# Substitutions in a minibinder against a thioesterase domain-containing protein

The target is a thioesterase domain-containing protein from Pseudomonadota.

Target sequence: MSDTTNDINALLRARLPAGAPLQIPPPCLLDMQGEPVDYVEGQSLAMRFPVLPRYQNPIGHMQGGFIVAALDNTLGPFSYLIAPPSVTTSLNTQYLRPVTQEMPHIVCHARLVERTRTQLFLAGEVRDDAGRVLVMCQAVCQILPQKAG

Starting binder sequence: GPMELLREVLLLLGLSASARATLAQIGRNLVEQAVATGDDSQFLDFAKGLAEAVPPEKQAEFRRGMERVLRELREEIRREAARRRRS

The two are predicted to dock like this:
Amino acid sequence: MSDTTNDINALLRARLPAGAPLQIPPPCLLDMQGEPVDYVEGQSLAMRFPVLPRYQNPIGHMQGGFIVAALDNTLGPFSYLIAPPSVTTSLNTQYLRPVTQEMPHIVCHARLVERTRTQLFLAGEVRDDAGRVLVMCQAVCQILPQKAG
Amino acid sequence: GPMELLREVLLLLGLSASARATLAQIGRNLVEQAVATGDDSQFLDFAKGLAEAVPPEKQAEFRRGMERVLRELREEIRREAARRRRS
């Protein structure tokens, strides 16, 4: 596990609510073999995913639902790093270019667009090794009510 | 329609062109959802959240602009409901 991965997982664990039965990294991220590769505090997170054969549609492209899962597995940890707990209420995706078998990896990027008291507005994108944008997304997260201390 | 008015309102936020484009896309998605479902509650939550980011001196202009956006959205919801009854 890289120093970047260990650092980000440690940051995520430090943000866990007391007594919460949360697994970091979560099982879905482990299944997709996602690996954080860059974090700019408060601004962006990048997560690398291998393009796995078992996620292919009949023509050999990564199925869109699994691409969105990779994006959500990047947006979720990012939201935890920058804000109180939230739930994603909208995630909309535009598929610009296919994710093909010839790509060994994709990199999913999450970044903060705007944060208010009640919401996070996030942008995400999937890039190939050449840095071309393959998929874009926009997310709205509703920040959960915080109990008064 | 409501998207043209929303783009004008987003200029009040003092954000980069990139950030405004992303918020406009979020707004479009929520407008389309509201028209499809007849429920504008998530668009209302979006609008309330954005109000928190508006400078105090622009709050009145933001409120007036967003009221126009909501009026246009609700009219489009009504037109879509009428279209579905006729089909």

All structures and outcomes here are computed predictions, and none is a measurement.

Candidate 1. F46->M replaces an aromatic residue in binder helix 3 that rests against target F121. The substitution leaves the predicted hold tighter than that of the starting design, so this candidate becomes the reference, the best design so far and the basis for the next substitution. M46 still meets F121, while binder E52 loses its packing against target T116. Flexible methionine may fit the target ring better than a rigid phenylalanine does.

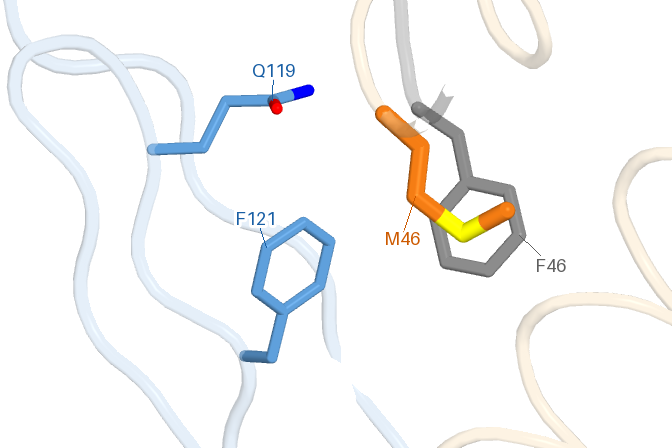
F46->M beside target Q119 and F121, with the old side chain gray, the new one orange and target residues blue. Throughout, dashed lines are the polar contacts of just the one model drawn; a bond that most other predictions lack is treated as absent in the text.

Candidate 2. A19->V enlarges a helix 2 residue that grazes target V113. Predicted affinity falls sharply. No reliable binding arrangement emerges, perhaps because this spot suits a small, helix-favoring side chain.

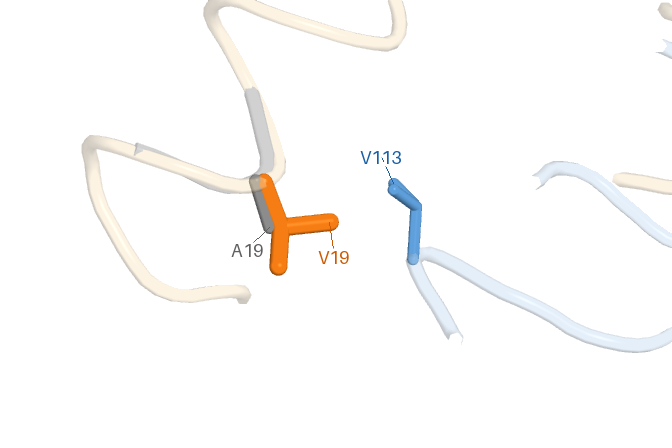
A19->V overlaid on the reference pose, near target V113.

Candidate 3. M46->E puts an acid where methionine lies against target F121. The binder is predicted to underperform the reference by a wide margin. Its placement becomes uncertain, plausibly because burying a charge against a nonpolar ring is costly.

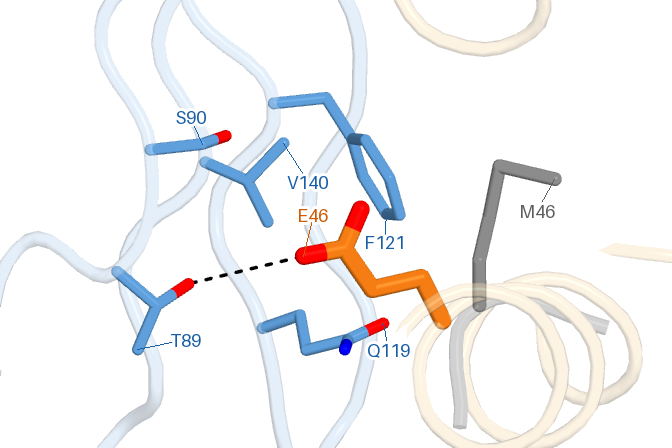
M46->E with target T89, S90, Q119, F121 and V140.

Candidate 4. L50->F makes another helix 3 neighbor of target F121 aromatic. The computed verdict is an impaired binder. F50 keeps F121 and reaches target E114 and T116, and binder L23 also meets E114. The added contacts do not explain the decline, though the larger ring may fit awkwardly.

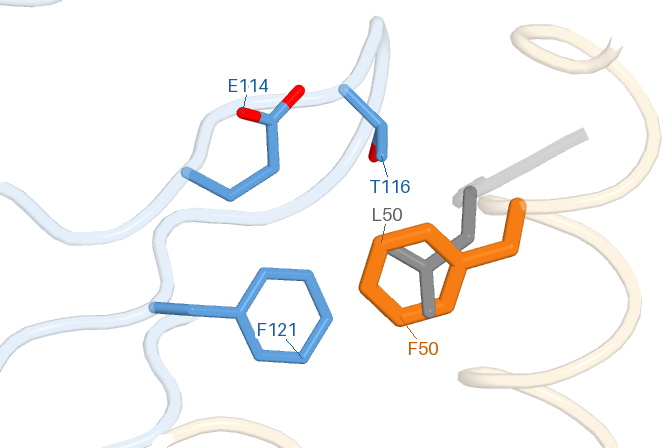
L50->F with target E114, T116 and F121.

Candidate 5. L50->V shortens the same leucine beside target F121. This variant is expected to bind far less tightly than the reference. It cannot be placed with confidence; valine may be too short to reach the ring, and it is less comfortable in a helix.

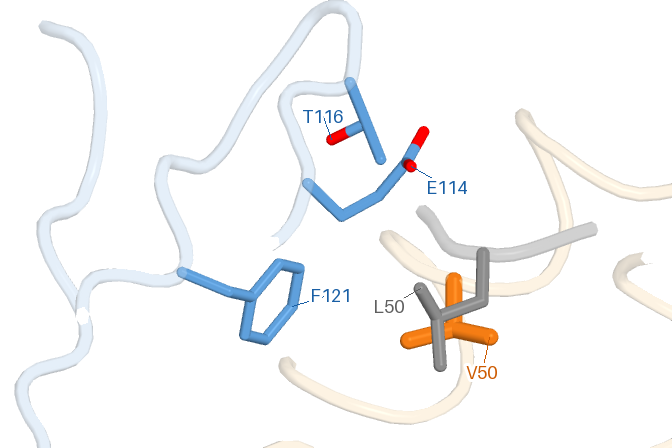
L50->V with target E114, T116 and F121.

Candidate 6. M46->L offers target F121 a branched hydrophobic side chain in place of its unbranched partner. The modelled hold is much weaker, and no dependable pose is found. Hydrophobicity alone seems insufficient here, and methionine's shape and reach probably matter.

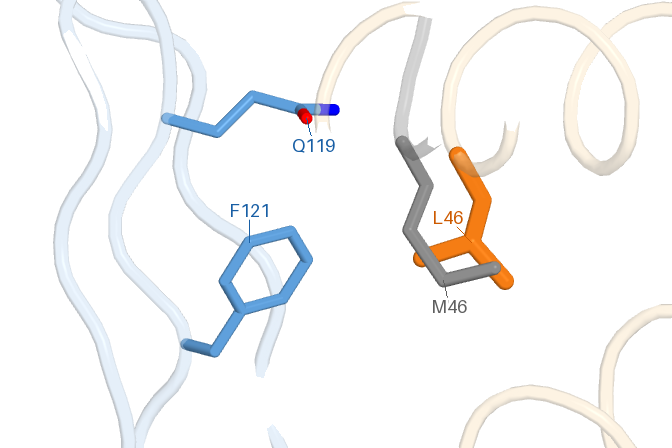
M46->L near target Q119 and F121.

Candidate 7. E52->W replaces a helix 3 glutamate that forms a salt bridge with target R117 and a hydrogen bond to its backbone. The substitution loosens the predicted hold. The binder adopts a different pose, with W52 against target R13, suggesting that the charge pair helps set the original position.

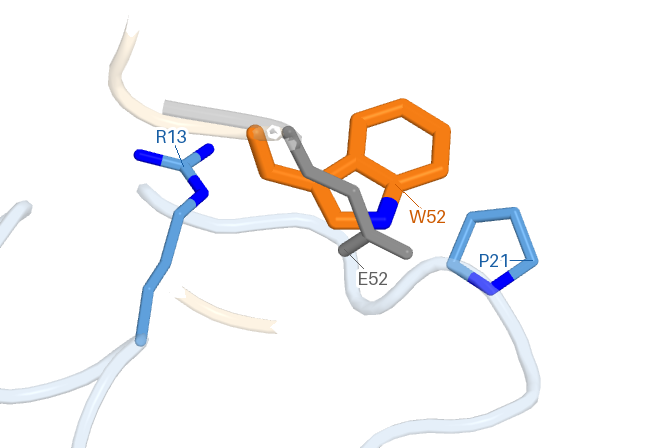
E52->W near target R13 and P21, with the reference binder overlaid on the candidate's pose.

Candidate 8. T22->A trims a helix 2 residue that sits against target V113. Computed affinity drops steeply. The binder has no well-defined placement, possibly because alanine is too small to cover V113.

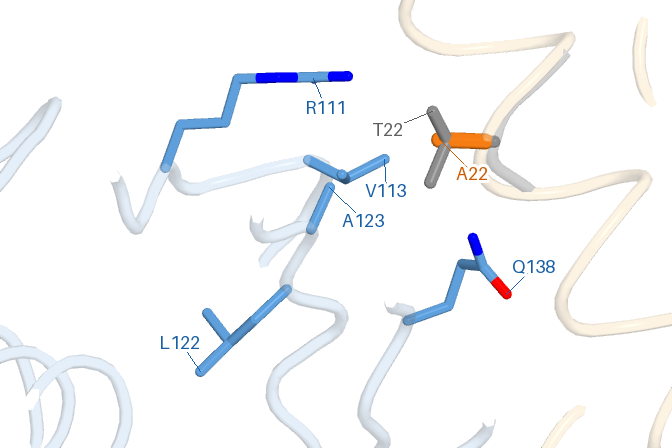
T22->A among target R111, V113, L122, A123 and Q138.

Candidate 9. N29->Y changes a helix 2 asparagine that touches target N92 and hydrogen-bonds to it. In the prediction, the binder underperforms the reference. Its pose is uncertain, and a bulky ring may be a poor replacement for a compact pairing of amides.

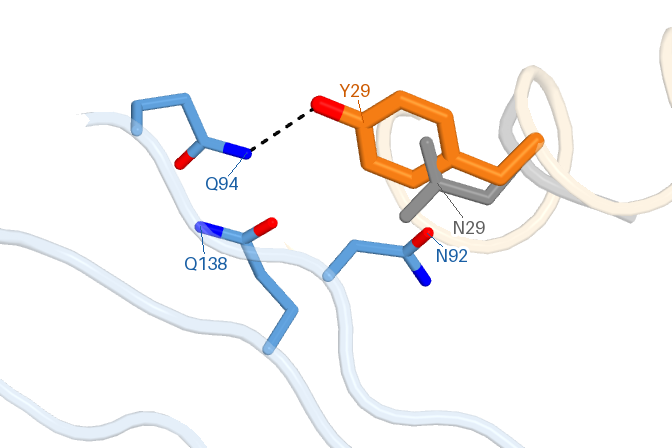
N29->Y with target N92, Q94 and Q138.

Candidate 10. Q42->K adds a positive charge at a helix 3 position that only brushes target T89. The predicted result is a poorer binder. K42 remains in marginal contact with T89, and binder T22 gains packing against target Q138. These contacts leave the loss unexplained.

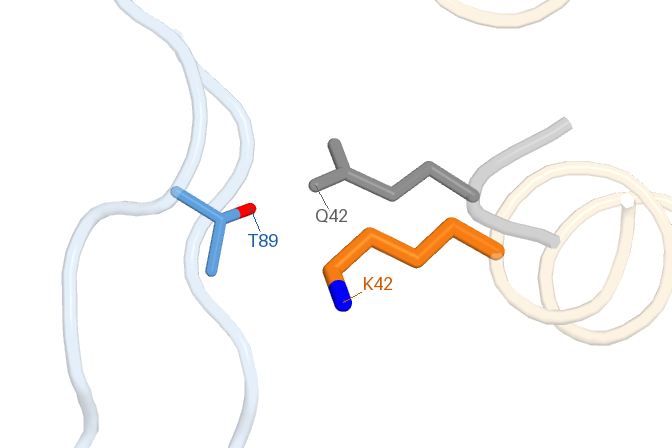
Q42->K beside target T89.

Candidate 11. A19->M places a long, flexible side chain where alanine skims target V113. The variant is predicted to bind less tightly than the reference. M19 makes only glancing contact with target L112 and V113, so its bulk apparently finds no pocket to fill.

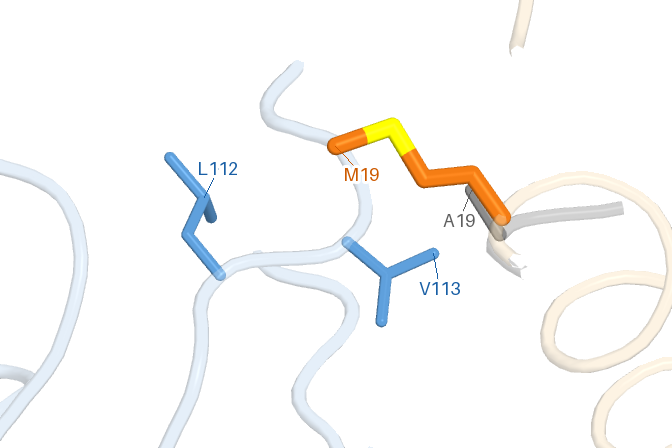
A19->M near target L112 and V113.

Candidate 12. G49->R adds a long, charged side chain where helix 3 lightly touches target T116 and Q119. The modelled hold is about unchanged, and the reference is kept. The pose differs, however: R49 hydrogen-bonds to the backbone of target R13 and L16 and lies against target R13 and L22. Similar outcomes can thus come from different interfaces.

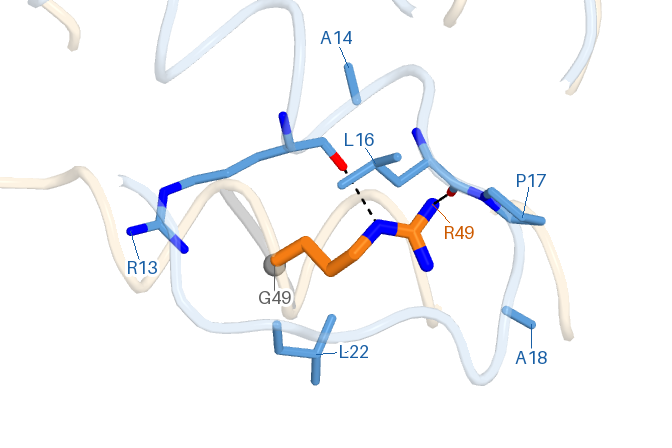
G49->R near target R13, L16 and L22, with the reference binder overlaid on the candidate's pose.

Candidate 13. D45->P alters a helix 3 residue in faint contact with target Q119 and Q142. This leaves the predicted grip looser than the reference's, with no trustworthy pose. Proline lacks a backbone amide hydrogen and may distort the helix next to binder M46.

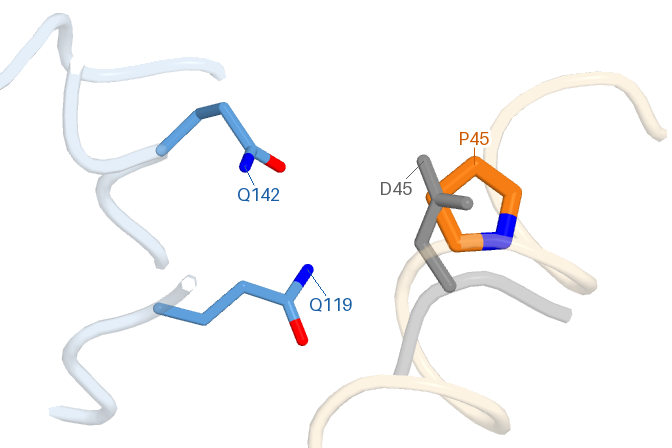
D45->P with target Q119 and Q142.

Candidate 14. T22->E swaps the threonine against target V113 for a longer, acidic residue. Predicted affinity increases, and E22 joins M46 in the new reference. E22 keeps the V113 contact and forms a salt bridge with target R111, the likely source of the gain. Elsewhere, binder L30 meets target V140, binder Q42 hydrogen-bonds to target T89, and the backbone of binder M46 hydrogen-bonds to target Q119. The binder also gives up L23 packing against target V113, L50 packing against target F121, and the N29 hydrogen bond to target N92.

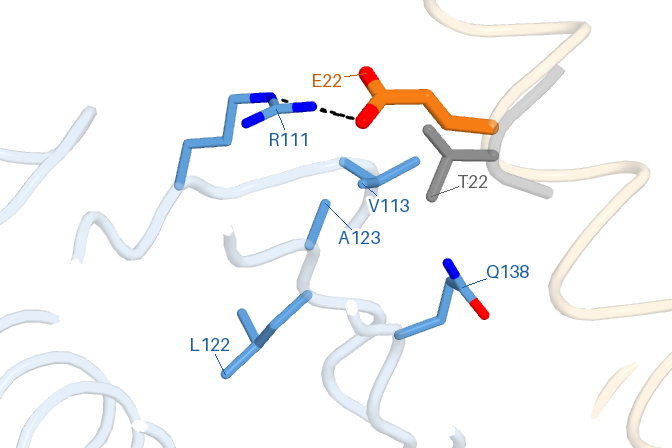
T22->E among target R111, V113, L122, A123 and Q138.

Candidate 15. A53->E introduces an acid at a helix 3 position with no consistent target contact. The binder is predicted to outperform the reference and takes its place. E53 lies near target E114, a like-charge pairing that does not account for the improvement. The benefit may be indirect, since binder L23 now rests against target V113 and E114.

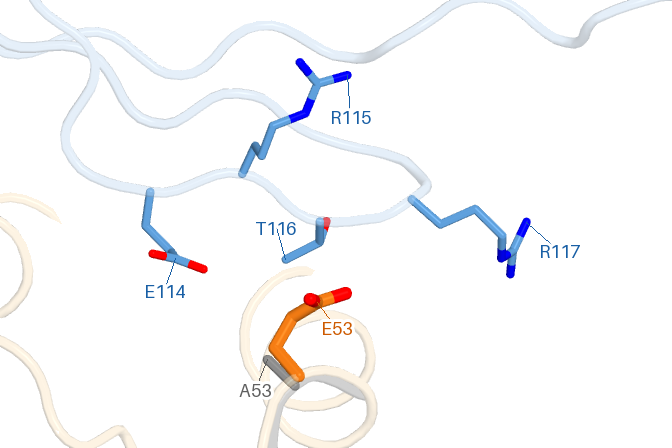
A53->E with target E114, R115, T116 and R117.

Candidate 16. A19->V returns, now alongside E22 and E53, with the alanine still just grazing target V113. The computed verdict is a weaker binder. This time V19 does settle against V113, but the contact brings no net benefit. As with the earlier substitutions here, extra bulk may interfere with how helix 2 sits.

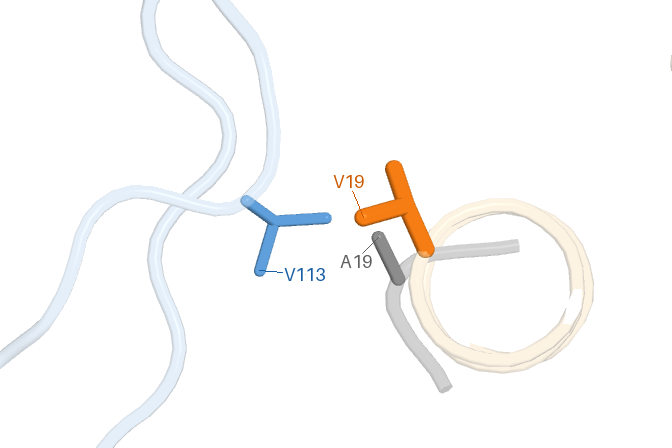
A19->V beside target V113.

Candidate 17. G49->S adds a small polar side chain where glycine lightly contacts target T116. The variant is expected to bind more tightly than the reference and is carried forward. S49 nestles against target T116 and Q119 and hydrogen-bonds to both. Binder L50 regains target F121, while binder L23, I26 and L30 lose packing against target E114, V113 and V140, respectively. Serine probably fits a polar gap too small for arginine.

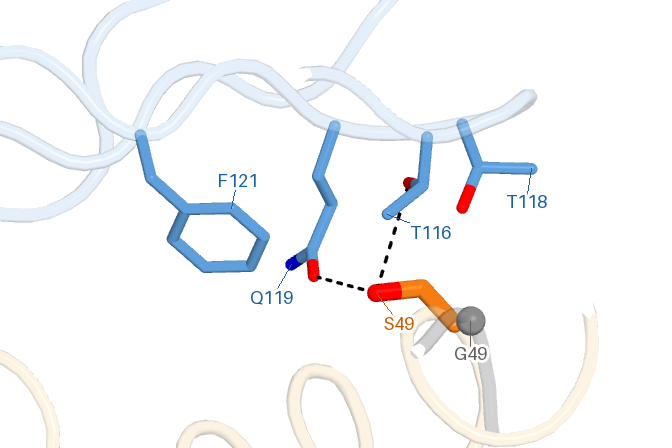
G49->S with target T116, T118, Q119 and F121.

The best design overall is candidate 17, which combines T22->E, F46->M, G49->S and A53->E. It is predicted to bind far better than the starting design, and its interface is modelled with confidence.

Final binder sequence: GPMELLREVLLLLGLSASARAELAQIGRNLVEQAVATGDDSQFLDMAKSLAEEVPPEKQAEFRRGMERVLRELREEIRREAARRRRS

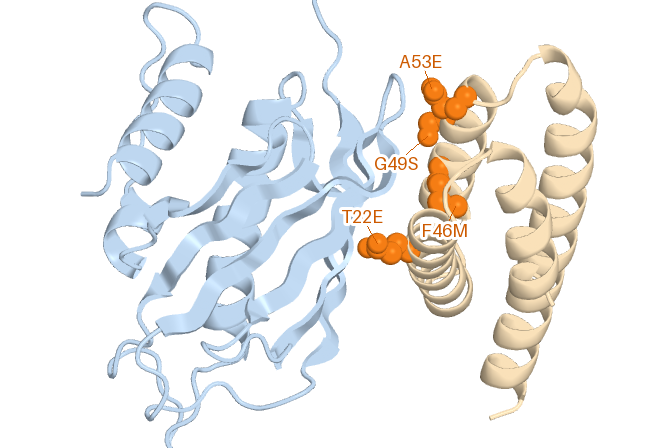
The whole final complex, with the target pale blue, the binder pale orange and side chains that differ from the start as orange spheres.

Against this target, the predictions favor a binder whose helices 2 and 3 cover the strand surface around target F121 with well-fitted hydrophobic side chains. Binder L23, I26, M46 and L50 all meet that ring. Shape counts: methionine is preferred over phenylalanine, leucine and glutamate at position 46, and leucine over phenylalanine and valine at position 50.

Around this core, they favor matched polar partners. Glutamates at binder positions 22 and 52 pair with target R111 and R117, and a small hydroxyl side chain at 49 links target T116 and Q119. Binder Q25 and N29 engage target Q138, with N29 also against target N92. Glutamate is favored at binder position 53 too, where it touches target T116 in the final design, although the reason for its benefit is unclear.

The predictions argue against enlarging binder A19, trimming position 22 to alanine, placing large aromatics at 29 or 52, and introducing lysine at 42 or proline at 45. Extra contacts alone are no reason to keep a substitution, as F50 and V19 both add packing while lowering predicted affinity.